Refining a nanobody against a TusA family sulfurtransferase

The target is a small sulfurtransferase of the TusA family from Nitrospirota.

Target sequence: MGNDMKVDKTLDIKGLSAQRLKEVTQEILNMMAKGQILRVIADNAETDMAISMVCEHLGCRLLSMEQDGGVVCLTIMK

The site spans a helix (Asp48, Met49, Ser52, Met53, Glu56), a strand (Leu62 to Met65, Gln67, Asp68) and the loop residues Ala45, Glu46 and Gly69. Numbering is sequential along each chain and follows no antibody scheme. All structures and effects on binding described here are computed predictions, not laboratory measurements.

Starting nanobody: EVQLVESGGGLVQAGGSLRLSCAASGFTVSGNNMYWYRQAPGKEREWVAAIRSNGNTNYADSVKGRFTISRDNSKNTVYLQMNSLKPEDTAVYYCNVHVRVDPRPFESYWGQGTQVTVSS

Folding the sequences together gives this model.
């Protein structure tokens, strides 16, 4: 079953601290229109927790979360 | 239907201990990452602890060495053992999961929360 939804922006933020990846993700989401899709790629162990807090704060929807080794890939709808 | 029900909160003196429970239904705890968050009055919700599907655990710096997350797969329940409690730990504690359970899409689920109050 494919998850081939259109991605409007991709944010590759490997190497950032949990606080910094929250800040950057929030900034990008604030600039996006409602219904647009952001894909986030990160490698911080706290990425899922940090992004979940951003989604709760902004009212965005987390559409998927995948982990492979040390890399977390999340898809968010504004 | 996915549900998360927290319990075990209460009033406790500084230095004391509490054990929170999160009873899950509609999905299996063992197959998913499970999280505890907390929210103090006038503050943003903050992450506290996580237990991964593979059993690995993670903790916020403010609780390391004092809190322990665990699970009992046979009871489909996640726990948060809180020791050496401080007034700063006063908050509503929430259990959280992100799951896809047909026919519902992938979603974030939160419990109602359980109040923890730590008095001096």
């Amino acid at each position: 079953m494919g998850n081939d939804m259109k991605v409007d922006k991709t944010l590759d933020i490997k190497g950032l601290s949990a606080q910094r990846l929250k800040e950057v993700t929030q900034e990008i989401l604030n600039m996006m229109a409602k219904g647009q899709i952001l894909r986030v790629i990160a490698d911080n162990a706290e990425t899922d927790m940090a992004i979940s807090m951003v989604c709760e704060h902004l009212g965005c929807r987390l559409l998927s979360m995948e982990q492979d080794g040390g890399v977390v890939c999340l898809t968010i709808m504004k | 239907e996915v549900q998360l029900v927290e319990s075990g909160g209460g009033l406790v003196q500084a230095g004391g201990s509490l054990r929170l429970s999160c009873a899950a239904s509609g999905f299996t705890v063992s197959g998913n990452n499970m999280y505890w968050y907390r929210q103090a009055p006038g503050k943003e919700r903050e992450w506290v602890a996580a237990i991964r599907s593979n059993g690995n655990t993670n903790y916020a710096d403010s609780v390391k060495g004092r809190f322990t997350i665990s699970r009992d797969n046979s009871k489909n329940t996640v726990y948060l053992q809180m020791n050496s409690l401080k007034p700063e730990d006063t908050a509503v504690y929430y259990c959280n999961v992100h799951v896809r359970v047909d026919p519902r899409p992938f979603e974030s689920y939160w419990g109602q929360g359980t109040q923890v109050t730590v008095s001096s």

Initially, the nanobody's Tyr35 (CDR1) and Arg52 (CDR2) engage target Asp48, while His98 and Phe106 (CDR3) lie against the strand. Its framework residues Tyr37, Arg45, Trp47 and Trp110 meet the helix. Each round mutates the best nanobody so far, the parent sequence, and is judged against it.

Round 1 changes Ser53 to Tyr and Phe106 to Tyr, and the variant ranks far lower. Ser53, in CDR2, has no lasting contact in the parent, whereas Phe106 covers target Leu62 through Met65. The model cannot place the variant reliably, so the cause is unclear.

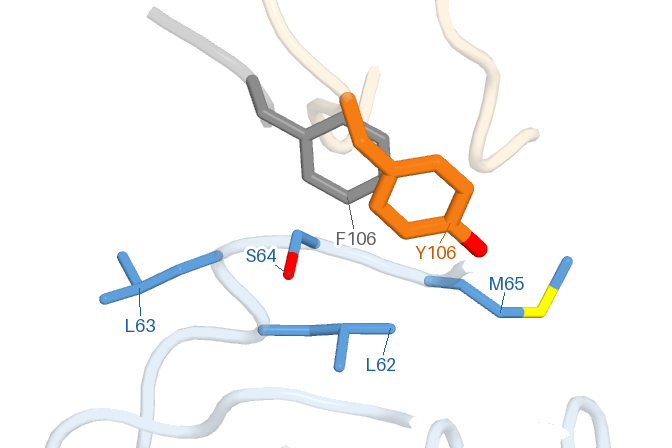
Phe106 to Tyr beside target Leu62 through Met65, with the old side chain gray, the new one orange and target residues blue. Here and below, any dashes link polar atoms that lie close in one sampled model; some don't hold up in repeat predictions, and the text doesn't count them.

Round 2 combines Ser53 to Tyr, His98 to Leu and Phe106 to Tyr, and scores below the parent. Leu98 trades histidine's hydrogen bond to target Ser52 for packing, Tyr53 reaches target Gln67, and Tyr106 stays on the strand. Some packing on target Asp48 and Met49 is lost. Only Leu98 distinguishes this variant from the previous one, so leucine appears to help it find a defined position.

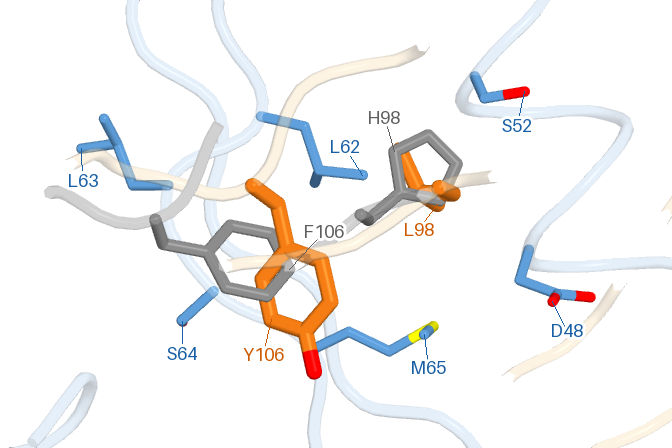
Phe106 to Tyr and His98 to Leu near target Ser52 and Leu62 through Met65.

In round 3, Ala50 to Tyr, Arg52 to Glu and Asn58 to Ser, all in CDR2, are predicted to be severely damaging. No dependable complex emerges. Glutamate may be repelled by target Asp48, arginine's salt-bridge partner, and tyrosine may crowd target Met49.

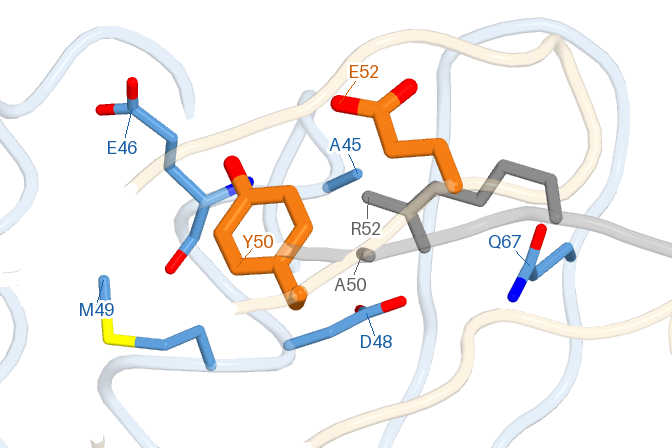
Arg52 to Glu and Ala50 to Tyr near target Ala45, Asp48 and Met49.

Round 4 pairs Arg52 to His with Ser108 to Ile, and the modelled interface deteriorates sharply. Histidine is unlikely to reproduce arginine's salt bridge to target Asp48, and Ser108, in CDR3, only grazes target Leu62. With the variant's position uncertain, neither mutation can be blamed individually.

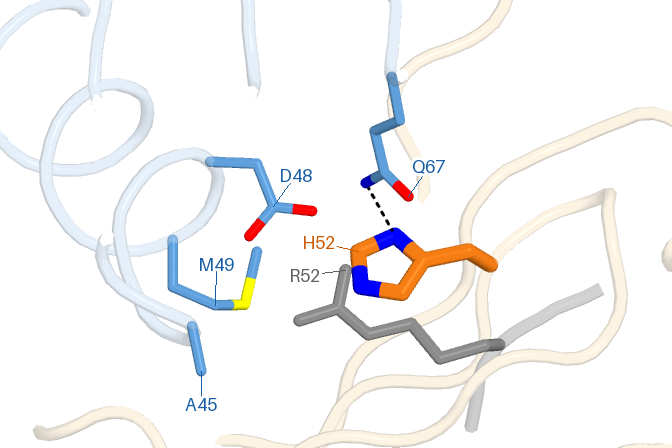
Arg52 to His near target Ala45, Asp48, Met49 and Gln67.

Round 5 makes His98 to Thr, Phe106 to Ser and Ser108 to Thr, and ranks far lower. The complex is poorly defined, plausibly because small polar residues at 98 and 106 leave target Leu62 and Met65 uncovered.

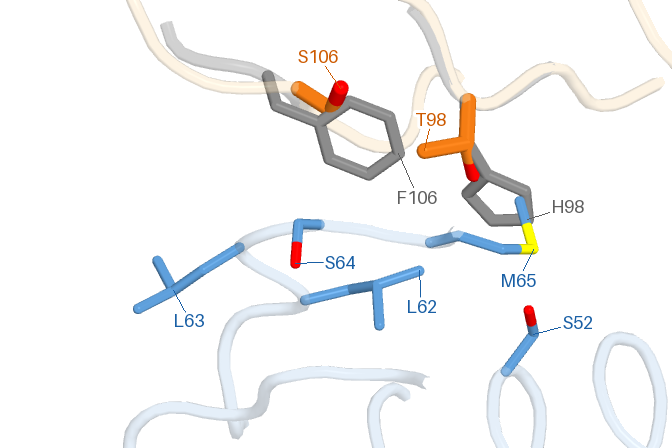
Phe106 to Ser and His98 to Thr, overlaid on the parent's pose, near target Ser52, Leu62 and Met65.

With Arg52 to Glu, Phe106 to Gln and Ser108 to Leu, round 6 is predicted to bind much more weakly. Again no reliable arrangement appears. An acid facing target Asp48 and the loss of the ring on the strand are both possible causes.

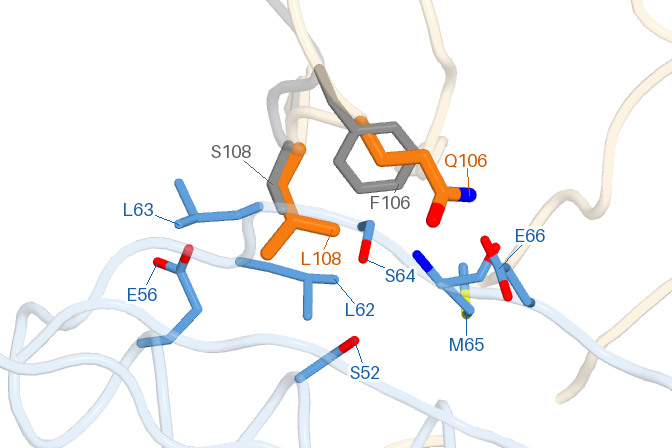
Phe106 to Gln and Ser108 to Leu, overlaid on the parent's pose, near target Ser52, Glu56 and Leu62 through Met65.

Round 7 introduces His98 to Leu, Phe106 to Tyr and Ser108 to Ile. The variant ranks higher and becomes the parent sequence. The nanobody shifts, and Ile108 packs against target Met49, Ser52 and Met53, which serine did not reach. Leu98 contacts target Asp48, Ser52 and Leu62, while Tyr106 keeps the strand covered. Greater hydrophobic contact with the methionine-bearing helix probably helps, although the mutations share the credit.

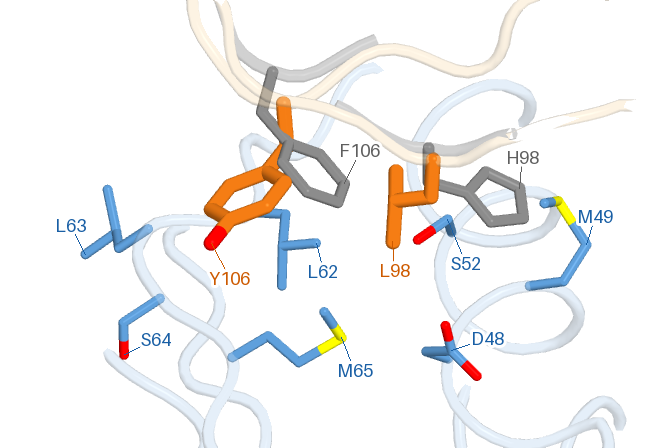
Phe106 to Tyr and His98 to Leu, with the old binder overlaid on the new pose, near target Asp48, Ser52 and Leu62 through Met65.

Round 8 changes Asn96 to Val, Val97 to Ile and Tyr106 to Lys, and scores far below its parent. The first two lie by target Met49, and the third replaces the ring on the strand with a flexible, charged chain. That may be a poor match, but the model gives no trustworthy complex to inspect.

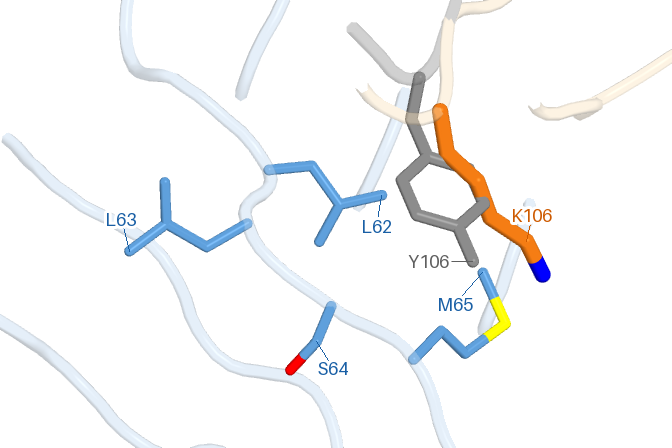
Tyr106 to Lys beside target Leu62 through Met65.

In round 9, Ser53 to Tyr alone is predicted to be strongly advantageous, and it is carried forward. Serine's hydrogen bond to target Gln67 gives way to ring packing on that residue and a hydrogen bond to the backbone of target Gly69. The nanobody's Tyr35 and Tyr37 also gain hydrogen bonds, to the Ala45 backbone and Glu46 respectively. Tyrosine seems to supply both a flat surface and the reach to anchor this edge. Its presence in the unsuccessful rounds 1 and 2 suggests that the benefit depends on the surrounding sequence.

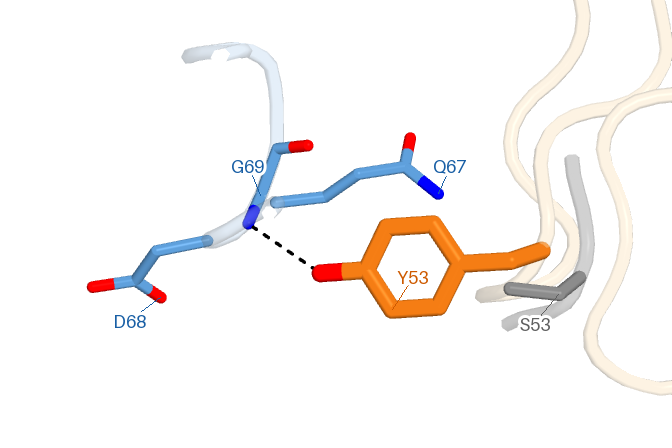
Ser53 to Tyr beside target Gln67, Asp68 and Gly69.

Round 10 changes Asn33 to Phe in CDR1, and the variant ranks far lower, with no settled position. Asparagine hydrogen-bonds to target Asp48 and Gln67. A phenyl ring can make neither bond and may be too bulky for this polar spot.

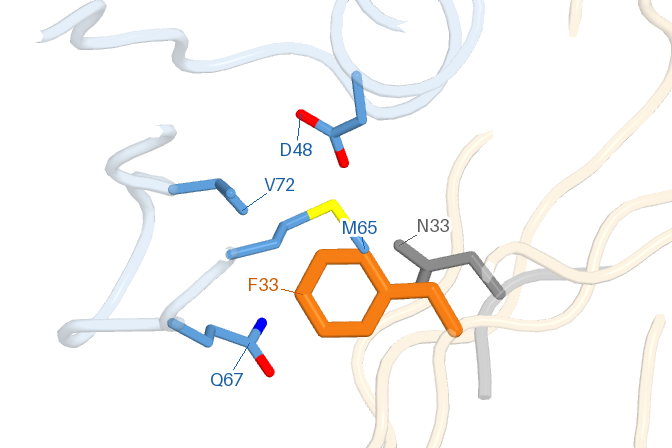
Asn33 to Phe near target Asp48, Met65 and Gln67.

Leu98 to Ala, in round 11, is predicted to weaken binding greatly. Leucine spans target Asp48, Ser52, Leu62 and Met65, linking helix and strand. Alanine probably leaves a cavity there, and the model no longer places the nanobody with confidence.

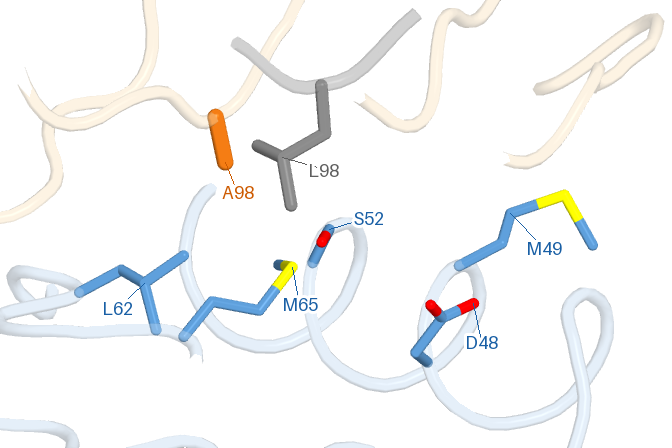
Leu98 to Ala among target Asp48, Ser52, Leu62 and Met65.

Round 12 combines Tyr53 to His with Ile108 to Lys, and the modelled interface deteriorates markedly. His53 still rests on target Gln67 but loses the bond to Gly69. Lys108 forms a salt bridge with target Glu56 but gives up packing on Met53. The new charge pair evidently does not offset the combined losses.

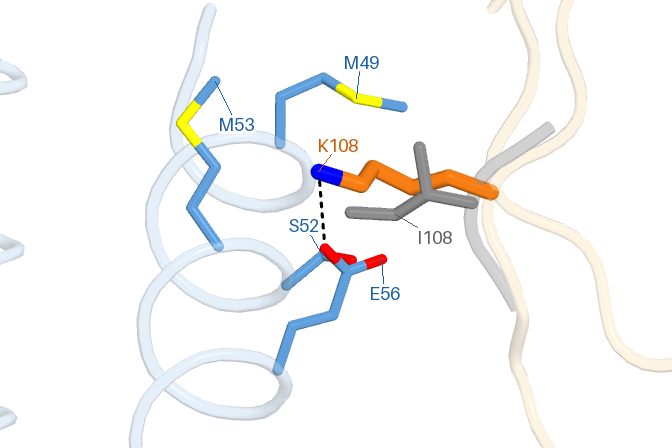
Ile108 to Lys beside target Met49, Ser52, Met53 and Glu56.

Round 13 makes Tyr53 to Arg and scores far below the parent. Arginine only brushes target Gln67 and misses Gly69. The bonds from Tyr35 to target Ala45 and Tyr37 to target Glu46 disappear, as does Arg52's salt bridge. Length alone apparently cannot replace the ring and hydroxyl.

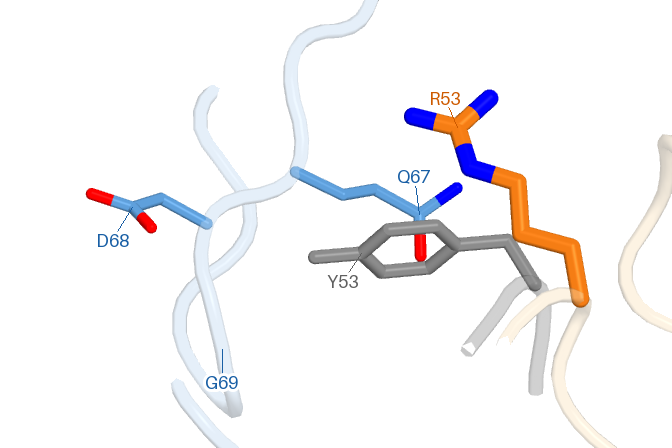
Tyr53 to Arg beside target Gln67, Asp68 and Gly69.

Round 14 brings Asn33 to Pro, Pro105 to Tyr and Ile108 to Asp, and ranks far lower, without a credible complex. Pro105 hardly meets the target. The likelier causes are the loss of Asn33's hydrogen bonds and an acid placed near the target's methionines and Glu56.

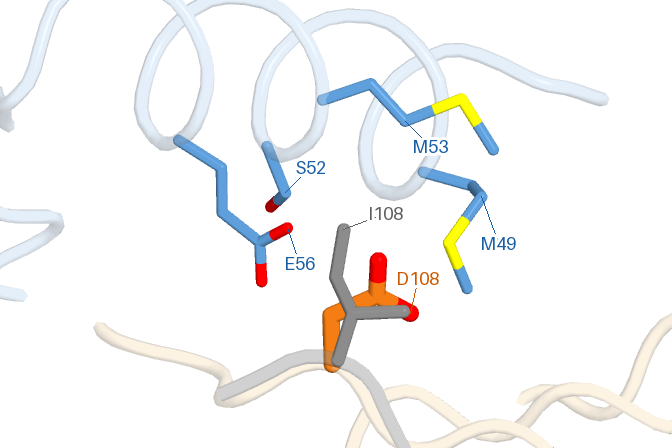
Ile108 to Asp, overlaid on the parent's pose, near target Met49, Met53 and Glu56.

In round 15, Arg52 to His and Asn58 to Tyr are predicted to tighten binding, and both enter the parent sequence. His52 keeps the hydrogen bond to the backbone of target Ala45 and adds packing there, while giving up the Asp48 salt bridge and a bond to Gln67. Tyr58 contacts Ala45, as asparagine did. The two rings may enclose this loop more snugly, though their contributions are not separated. The salt bridge is dispensable here, and the contrast with round 4 again points to context.

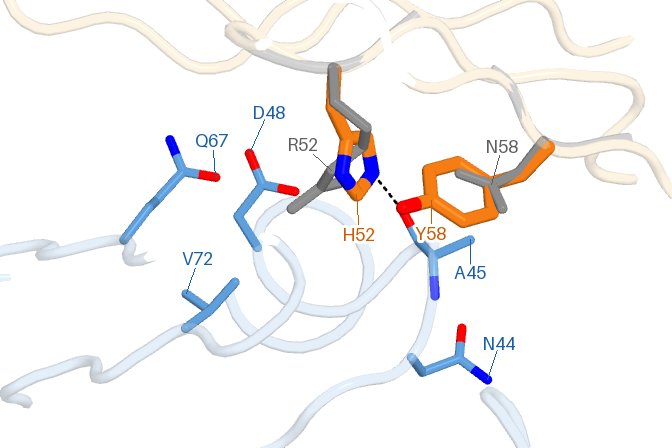
Arg52 to His and Asn58 to Tyr near target Ala45, Asp48 and Gln67.

Round 16 changes Leu98 to His and Arg100 to Lys, and is predicted to be highly damaging. No convincing placement is found. Arg100 only skims target Leu63, so suspicion falls on the polar histidine replacing leucine between helix and strand.

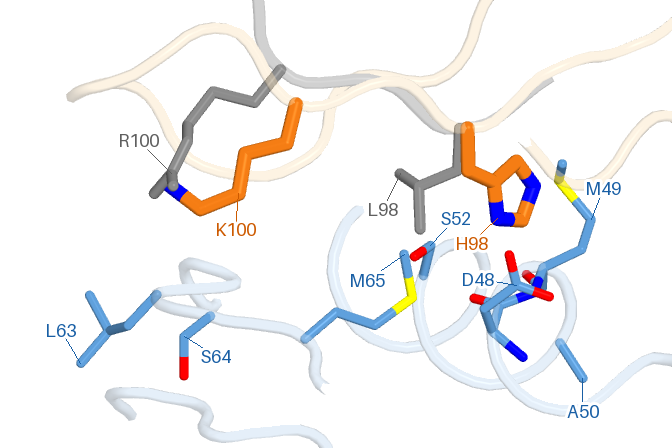
Leu98 to His and Arg100 to Lys, overlaid on the parent's pose, near target Asp48, Ser52, Leu63 and Met65.

Round 17 makes Tyr53 to Ile, Tyr106 to Asp and Ile108 to Leu, and scores far below the parent. The complex is too uncertain to interpret, but the changes remove the hydroxyl that reaches target Gly69 and put a charge against target Leu62 and Met65.

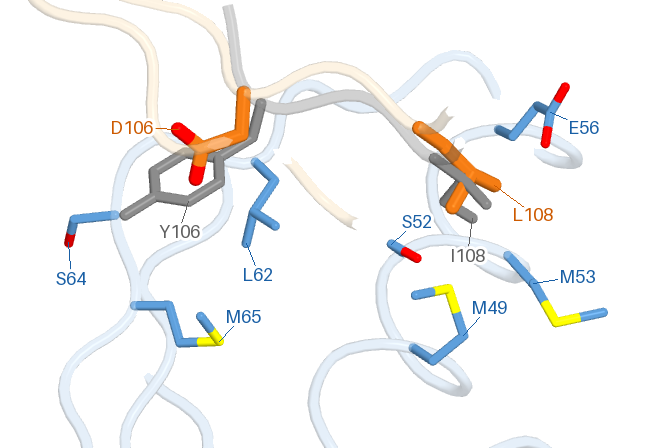
Ile108 to Leu and Tyr106 to Asp near target Met49, Met53, Leu62 and Met65.

The best design is that of round 15, carrying His52, Tyr53, Tyr58, Leu98, Tyr106 and Ile108. It ranks far above the starting nanobody, and its interface is predicted with confidence.

Final sequence: EVQLVESGGGLVQAGGSLRLSCAASGFTVSGNNMYWYRQAPGKEREWVAAIHYNGNTYYADSVKGRFTISRDNSKNTVYLQMNSLKPEDTAVYYCNVLVRVDPRPYEIYWGQGTQVTVSS

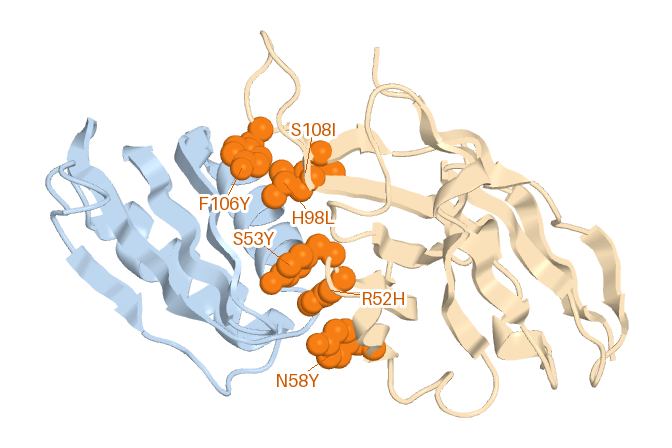
The final complex, with the target pale blue, the nanobody pale orange and side chains differing from the start as orange spheres.

Against this target, the predictions favor a hydrophobic CDR3: leucine at 98 between helix and strand, an aromatic ring at 106 over target Leu62 and Met65, and isoleucine at 108 against target Met49 and Met53. Around it they favor neutral hydrogen-bonding groups, with Asn33 at target Asp48 and Gln67, Tyr53 reaching target Gly69, and Tyr35, Tyr37, His52 and Tyr58 around target Ala45 and Glu46. The clearest changes to avoid are shrinking Leu98, making Asn33 a bulky hydrophobe and replacing Tyr53 with arginine. Acids at 52, small polar residues at 106, and charges at 106 or 108 also accompany poor predictions, though only in combination with other mutations.